The starting design is a 67-residue minibinder that lies along the N-terminal strand of its target, a thioesterase domain-containing protein from Pseudomonadota. All structures and outcomes here are model predictions rather than experimental results.

Target: MAKTSVVVRTQWLARKRAKRADVSGMPAPAALPRHELKQRSGLDLLREVVTGTLPAGPMNNTLDFFLAEIEPGRAVYEGNPRAEFFNLIGSVHGGWSAAILDSCVASAIHSVLPVGKGYTTVELKVNFVRAVTAECGPLRAEGKVINIGGRIGTAEGRLTDSAGRLYAHATTTCLFFDMSERKRDRG

Starting binder: MNPAFVKTEEEREAVRRAVRAELQRLKDAGVEDDDLILVEIELNGERDVFRGVMTLREAKELFEVEL

The two are predicted to dock like this:
Amino acid sequence: MAKTSVVVRTQWLARKRAKRADVSGMPAPAALPRHELKQRSGLDLLREVVTGTLPAGPMNNTLDFFLAEIEPGRAVYEGNPRAEFFNLIGSVHGGWSAAILDSCVASAIHSVLPVGKGYTTVELKVNFVRAVTAECGPLRAEGKVINIGGRIGTAEGRLTDSAGRLYAHATTTCLFFDMSERKRDRG
Amino acid sequence: MNPAFVKTEEEREAVRRAVRAELQRLKDAGVEDDDLILVEIELNGERDVFRGVMTLREAKELFEVEL
């Protein structure tokens, strides 16, 4: 019988998984109180999340992705696929891809909203192109505004790896509202 | 855990030994446990029976290697 033949090749890629700066004093993940949301434009709020001045959303921490870049109309999240996110078939659950894409497209829209304006997502469509595995390495989800109207915004997003391979893409529609017009009786 | 491309105990031990040698080379070159590496495996002339990006720590766990 022929002997087993094995060739293993390895390559050092990076010092560690994609990660926000490890900053002492960074607040724990949390939702912000409504009055803090009302005091900031979307861009200012998201910039403070990037710098660690404001907390990241709790779901982002749970799913191991974070807002890495923010500009007016553009947001980038970086995420780390993990085996803990597998579906029963052994690939990363499509919901993980949907969550990071939802985040980047919504943040892109949020970044152009003025102080006092809120939004709510009413449509998210995701097309899955390539399976995400725990071995993909870090992925980037880049969201870009398509159009901002008076009441509605649309954006699109792409999920790619460092080689530019496309894993999924999405579109979203968000409705805008004036936060001062919402009933505020909280009890 | 045992990769699905491995069919026999002889194959498993051969893969483990070859992976250990490569991971030791990376460690000697200054790769740390949380650093990301690419691992590619050819078995019995079949290329890419395994290809994955993982940390050095994850590679040691997956292939049951101690350095």

The binder's first strand pairs with that target strand through backbone hydrogen bonds from L36, L38, E40 and E42. Its first helix covers target T4, V6, V8 and T10, and the following loop rests on target W12. Each variant is compared with the template, the best design so far. Substitutions always refer to the binder.

## Variant 1: E11D/L36T

E11D/L36T leaves predicted binding about the same. In the first helix, D11 hydrogen-bonds to target T4, which the glutamate only grazed. T36 keeps the strand pairing but trades packing on target K16, R17 and P138 for L13. The gains and losses may cancel, and the template stays.

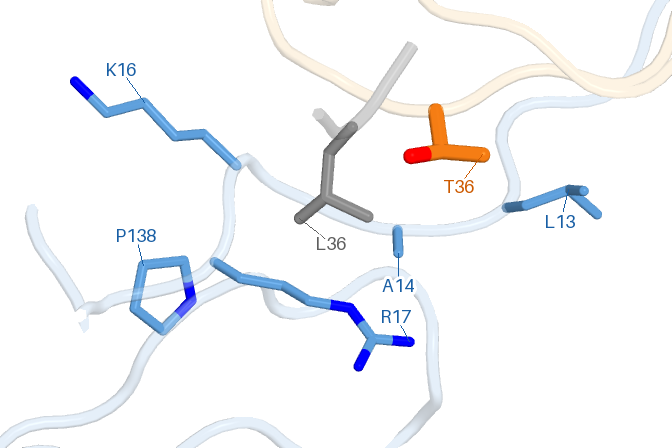
L36T beside target L13, A14, K16, R17 and P138, with the old side chain gray, the new one orange and target residues blue. Each close-up shows one of several predicted models, with close polar atoms joined by dashes; only those that persist from model to model count as bonds in the text.

## Variant 2: A18I/M54Y

With A18I/M54Y, the model sees little difference. The larger I18 touches the same target valines as alanine, V6 and V8, while position 54 in the second strand has no lasting contact either way. Binder D35 loses its hydrogen bond to target W12. Neither substitution is kept.

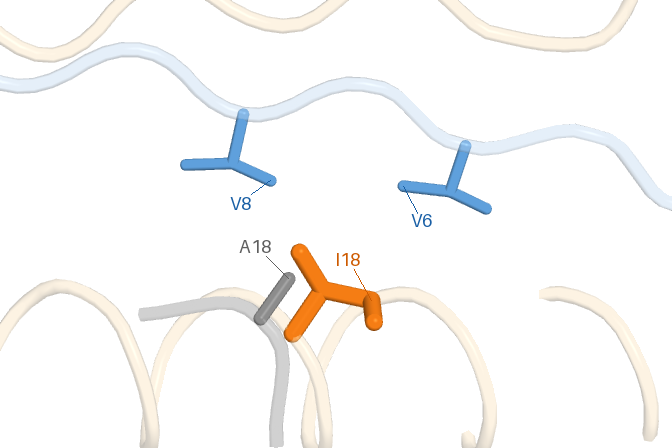
A18I with target V6 and V8.

## Variant 3: P3H/E32P

P3H/E32P is predicted to bind better and becomes the template. Loop residue E32 hardly reached target R15, whereas proline packs against target W12 and may also stiffen the loop. Position 3 has no stable contact before or after. Binder E42 gains a salt bridge to target R9, though some packing on target V8 and one backbone bond are lost. P32 is the more visible explanation, but its effect is not isolated.

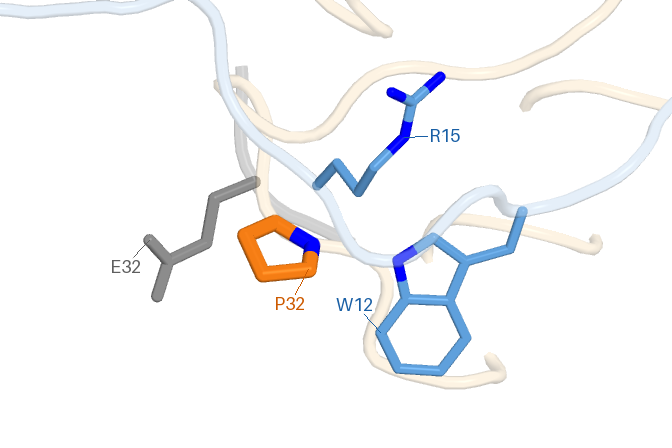
E32P with target W12 and R15.

## Variant 4: E22N/I41W

E22N/I41W is expected to hurt, and the model cannot place the binder reliably. In the template, helix residue E22 packs on target V8 and T10 and hydrogen-bonds to T10. Asparagine may be too short to do both. Strand residue I41 only brushes the target, and tryptophan could crowd that space.

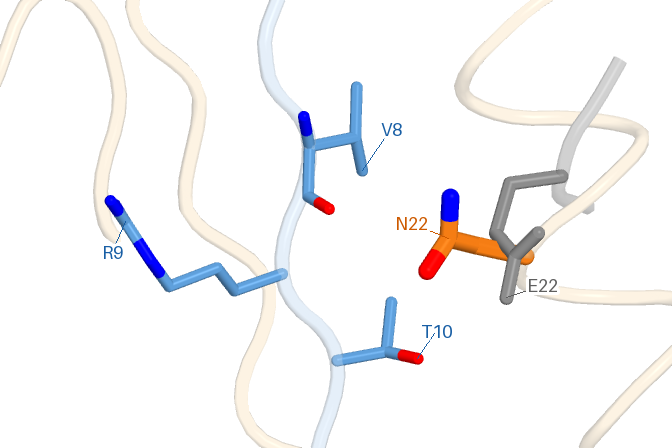
E22N with target V8, R9 and T10.

## Variant 5: E11D/L38P

E11D/L38P is far less likely to bind, by the model, and has no dependable pose. Since E11D was tolerated in variant 1, suspicion falls on proline. L38 pairs with the backbone of target Q11, and proline both lacks an amide hydrogen and fits poorly within a strand.

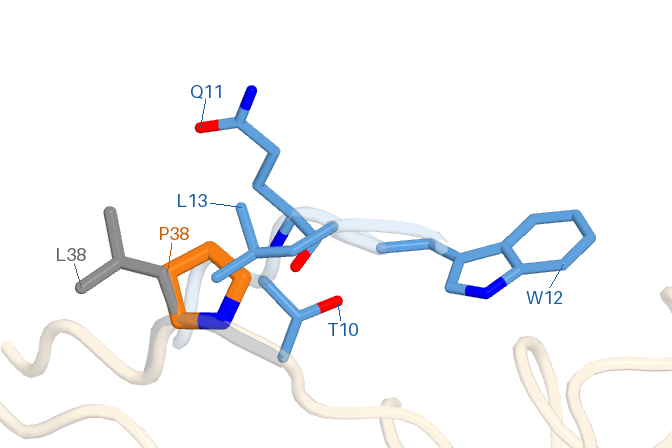
L38P laid onto the earlier design's pose, with target T10, Q11, W12 and L13.

## Variant 6: L38F/E42D

Predicted binding is worse for L38F/E42D. Both strand positions keep their backbone bonds, and F38 adds packing on target L13. The shorter D42 retains the salt bridge to target R9 but stops packing on V7, while binder E22 loses its bond to the backbone of target T10. These small changes do not clearly explain the drop.

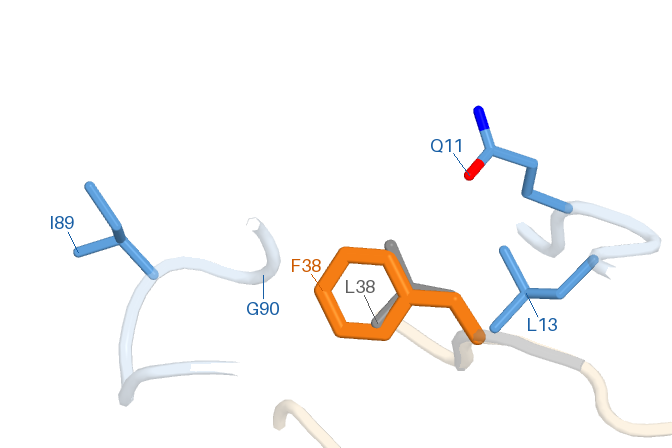
L38F with target Q11, L13, I89 and G90, the old binder laid onto the new pose.

## Variant 7: D35G/L43N

The model expects D35G/L43N to hurt and leaves the pose uncertain. Glycine removes the loop carboxylate that hydrogen-bonds to target W12 and forms a salt bridge with K16. L43 makes little target contact, so a polar replacement there might instead disturb the binder's own packing.

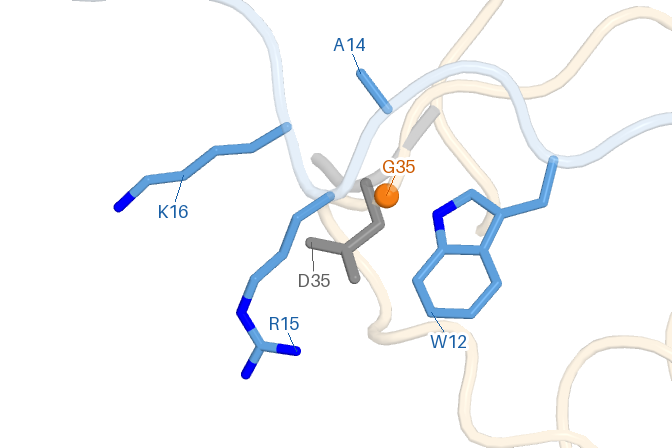
D35G with target W12, A14, R15 and K16.

## Variant 8: L38F/R51N

L38F/R51N is predicted to bind worse, with no trustworthy placement. In the template, L38 pairs with target Q11, while R51 in the second strand only skims target E135. Both variants carrying F38 fall behind, suggesting that the ring fits poorly, though it is never tested alone.

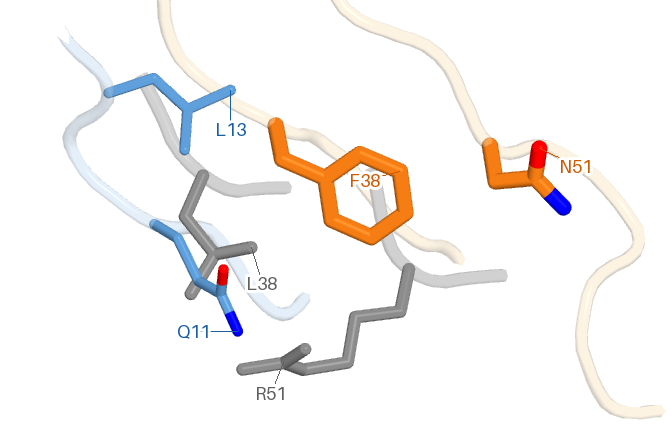
L38F/R51N with target Q11 and L13.

## Variant 9: E42Y/E58D

E42Y/E58D makes binding less likely, by the model, and the binder's position is unresolved. Tyrosine cannot reproduce the salt bridge from E42 to target R9. In the second helix, E58 bridges to target R17 and R82, and a shorter acid may struggle to reach both.

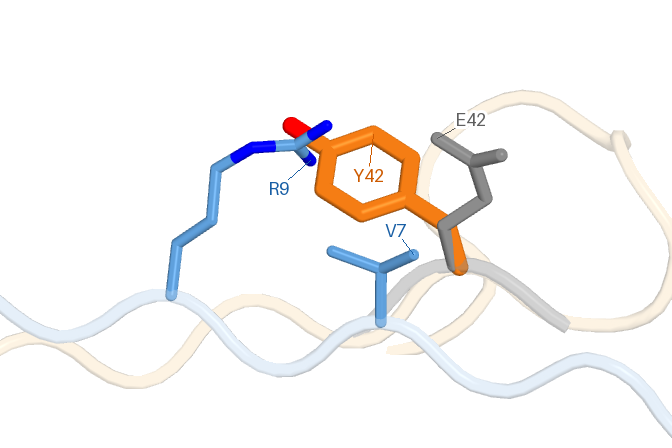
E42Y laid onto the earlier design's pose, with target V7 and R9.

## Variant 10: E22M/D35K

E22M/D35K is expected to hurt badly, and no convincing pose emerges. Methionine has the length for packing but cannot replace glutamate's hydrogen bonds to target T10. Lysine puts a positive charge where D35 paired with target K16, probably turning attraction into repulsion.

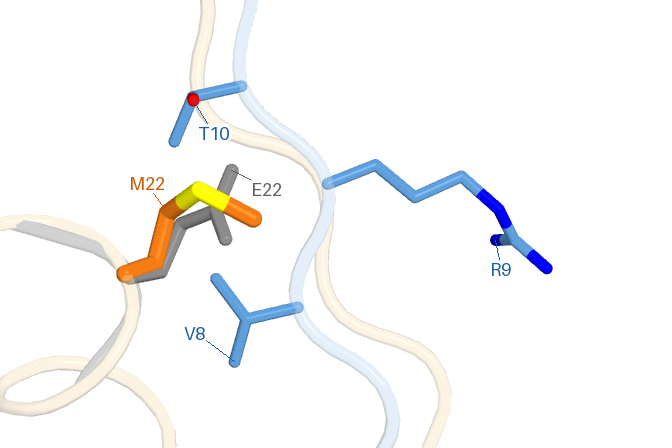
E22M laid onto the earlier design's pose, with target V8, R9 and T10.

## Variant 11: D35E/E58D

For D35E/E58D, predicted binding is essentially unchanged, so the template stays. E35 keeps the hydrogen bond to target W12 and packs more broadly, while binder D34 takes over the salt bridge to target K16. D58 loses target R82 but holds R17. Its tolerance here points to E42Y as the likelier problem in variant 9.

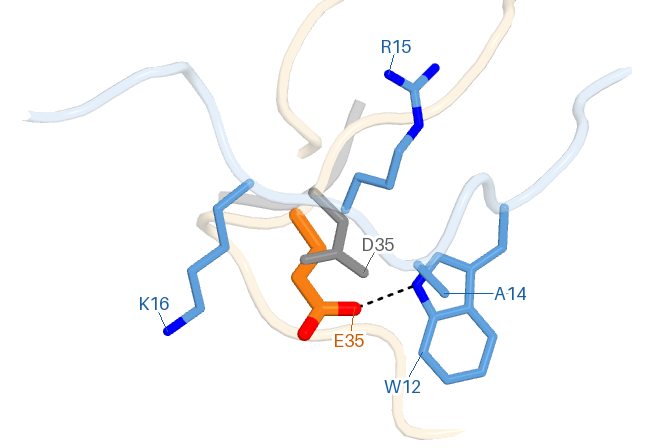
D35E with target W12, A14, R15 and K16.

## Variant 12: V49M/L62R

V49M/L62R is predicted to bind far better and becomes the template. Neither original residue had a steady target contact. Now M49 in the second strand packs on target P72, and R62 in the second helix forms salt bridges with target E69 and E78. Those acids plausibly offset the nearby positive charges of target R17 and R140.

Binder H3, A4 and F5 also gain hydrogen bonds to target E71. The benefit probably comes from engaging this second surface, though the two substitutions cannot be credited separately.

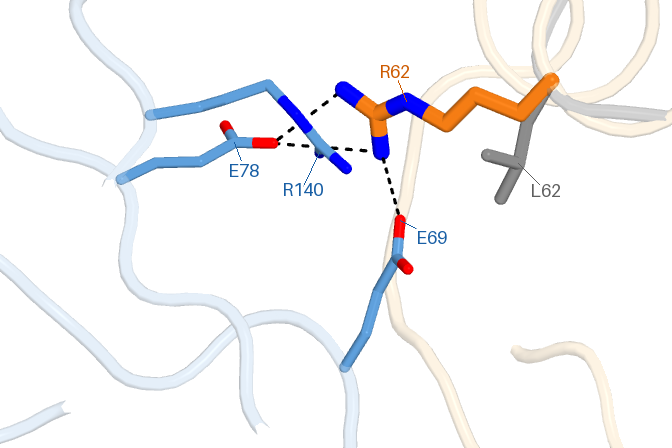
L62R with target E69, E78 and R140, the old binder laid onto the new pose.

## Variant 13: F50Y/V53T

The model expects F50Y/V53T to help, and both substitutions are carried forward. Binder F50 already lies against target E69 and E71, and tyrosine preserves that packing while adding a hydrogen bond to E69. T53 gives up packing on target L13, keeps the backbone bond to A68 and gains a bond to the backbone of target V50. Each new hydroxyl finds a partner, which may explain the gain.

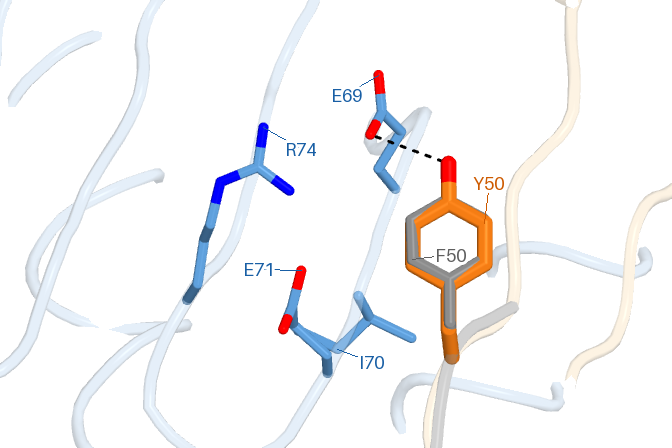
F50Y with target E69, I70, E71 and R74.

## Variant 14: E22A/L36D

E22A/L36D is much less likely to bind, by the model. A22 still touches target V8 but loses T10 entirely. D36 holds on to target L13 yet loses the backbone bond to R15 and the packing along R15, K16 and R17. The binder's N-terminal backbone bonds to target E71 also disappear. Either substitution could be responsible.

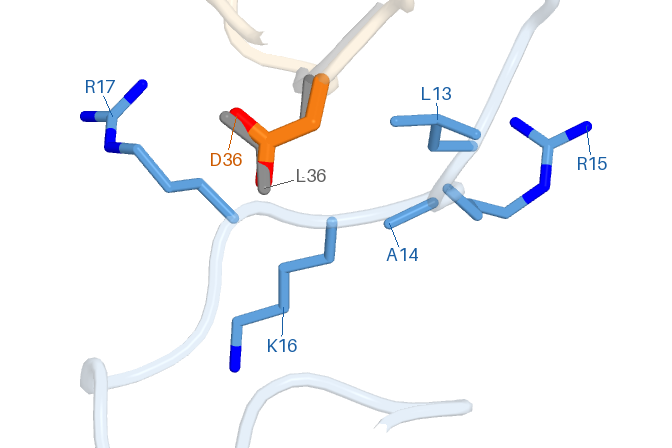
L36D with target L13, A14, R15, K16 and R17.

## Variant 15: L36E/L38H

Predicted binding is far worse with L36E/L38H, even though E36 keeps its backbone bonds and adds salt bridges to target R15 and R17. H38 still pairs with target Q11 but loses leucine's packing on target T51, and binder R51 loses contacts with target R47 and V50. New charge pairs apparently do not compensate for replacing two nonpolar side chains.

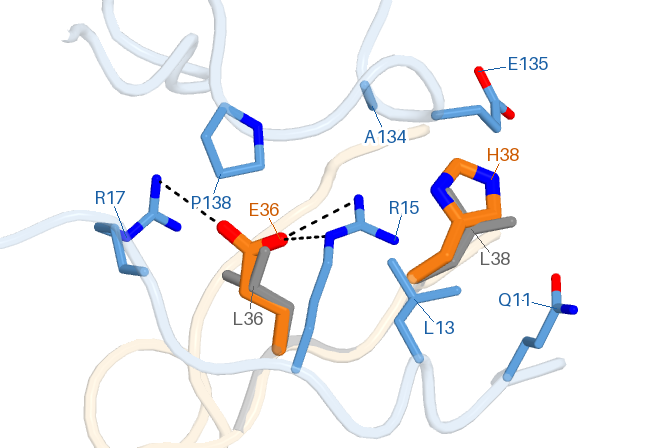
L36E/L38H with target Q11, L13, R15, R17, A134, E135 and P138, the old binder laid onto the new pose.

## What the target wants

The best design is variant 13, carrying P3H/E32P/V49M/F50Y/V53T/L62R. It is predicted to bind far better than the start, with a confidently modelled interface.

Final binder: MNHAFVKTEEEREAVRRAVRAELQRLKDAGVPDDDLILVEIELNGERDMYRGTMTLREAKERFEVEL

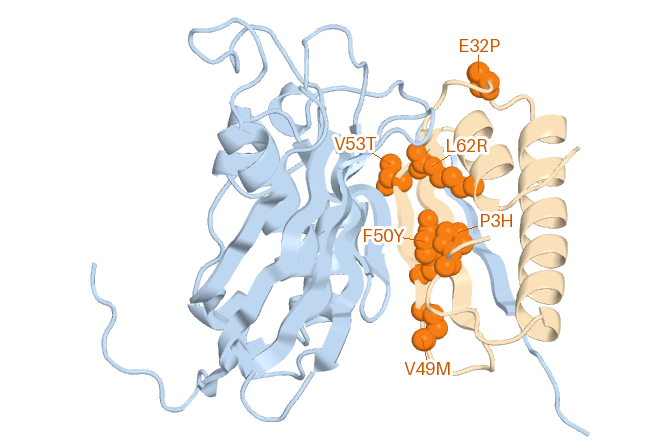
The final complex, with the target pale blue, the binder pale orange and side chains that differ from the start as orange spheres.

The predictions favor an unbroken binder strand from 36 to 42, paired with the target's N-terminal strand. Leucine suits 36 and 38, although threonine is tolerated at 36. Glutamate is preferred at 22, against target T10, and at 42, beside target R9. Around target W12 and K16, the model favors proline at binder position 32 and either acid at 35.

Further predicted gains come from the target surface around E69, E71, P72 and E78, met by binder M49, Y50 and R62. Binder T53 adds a hydroxyl for the backbone of target V50.

The predictions argue against proline or rings at binder position 38, acids at 36, glycine or lysine at 35, and replacing E22 or E42. Since every substitution comes paired with another, these preferences are inferences, best supported where several variants agree.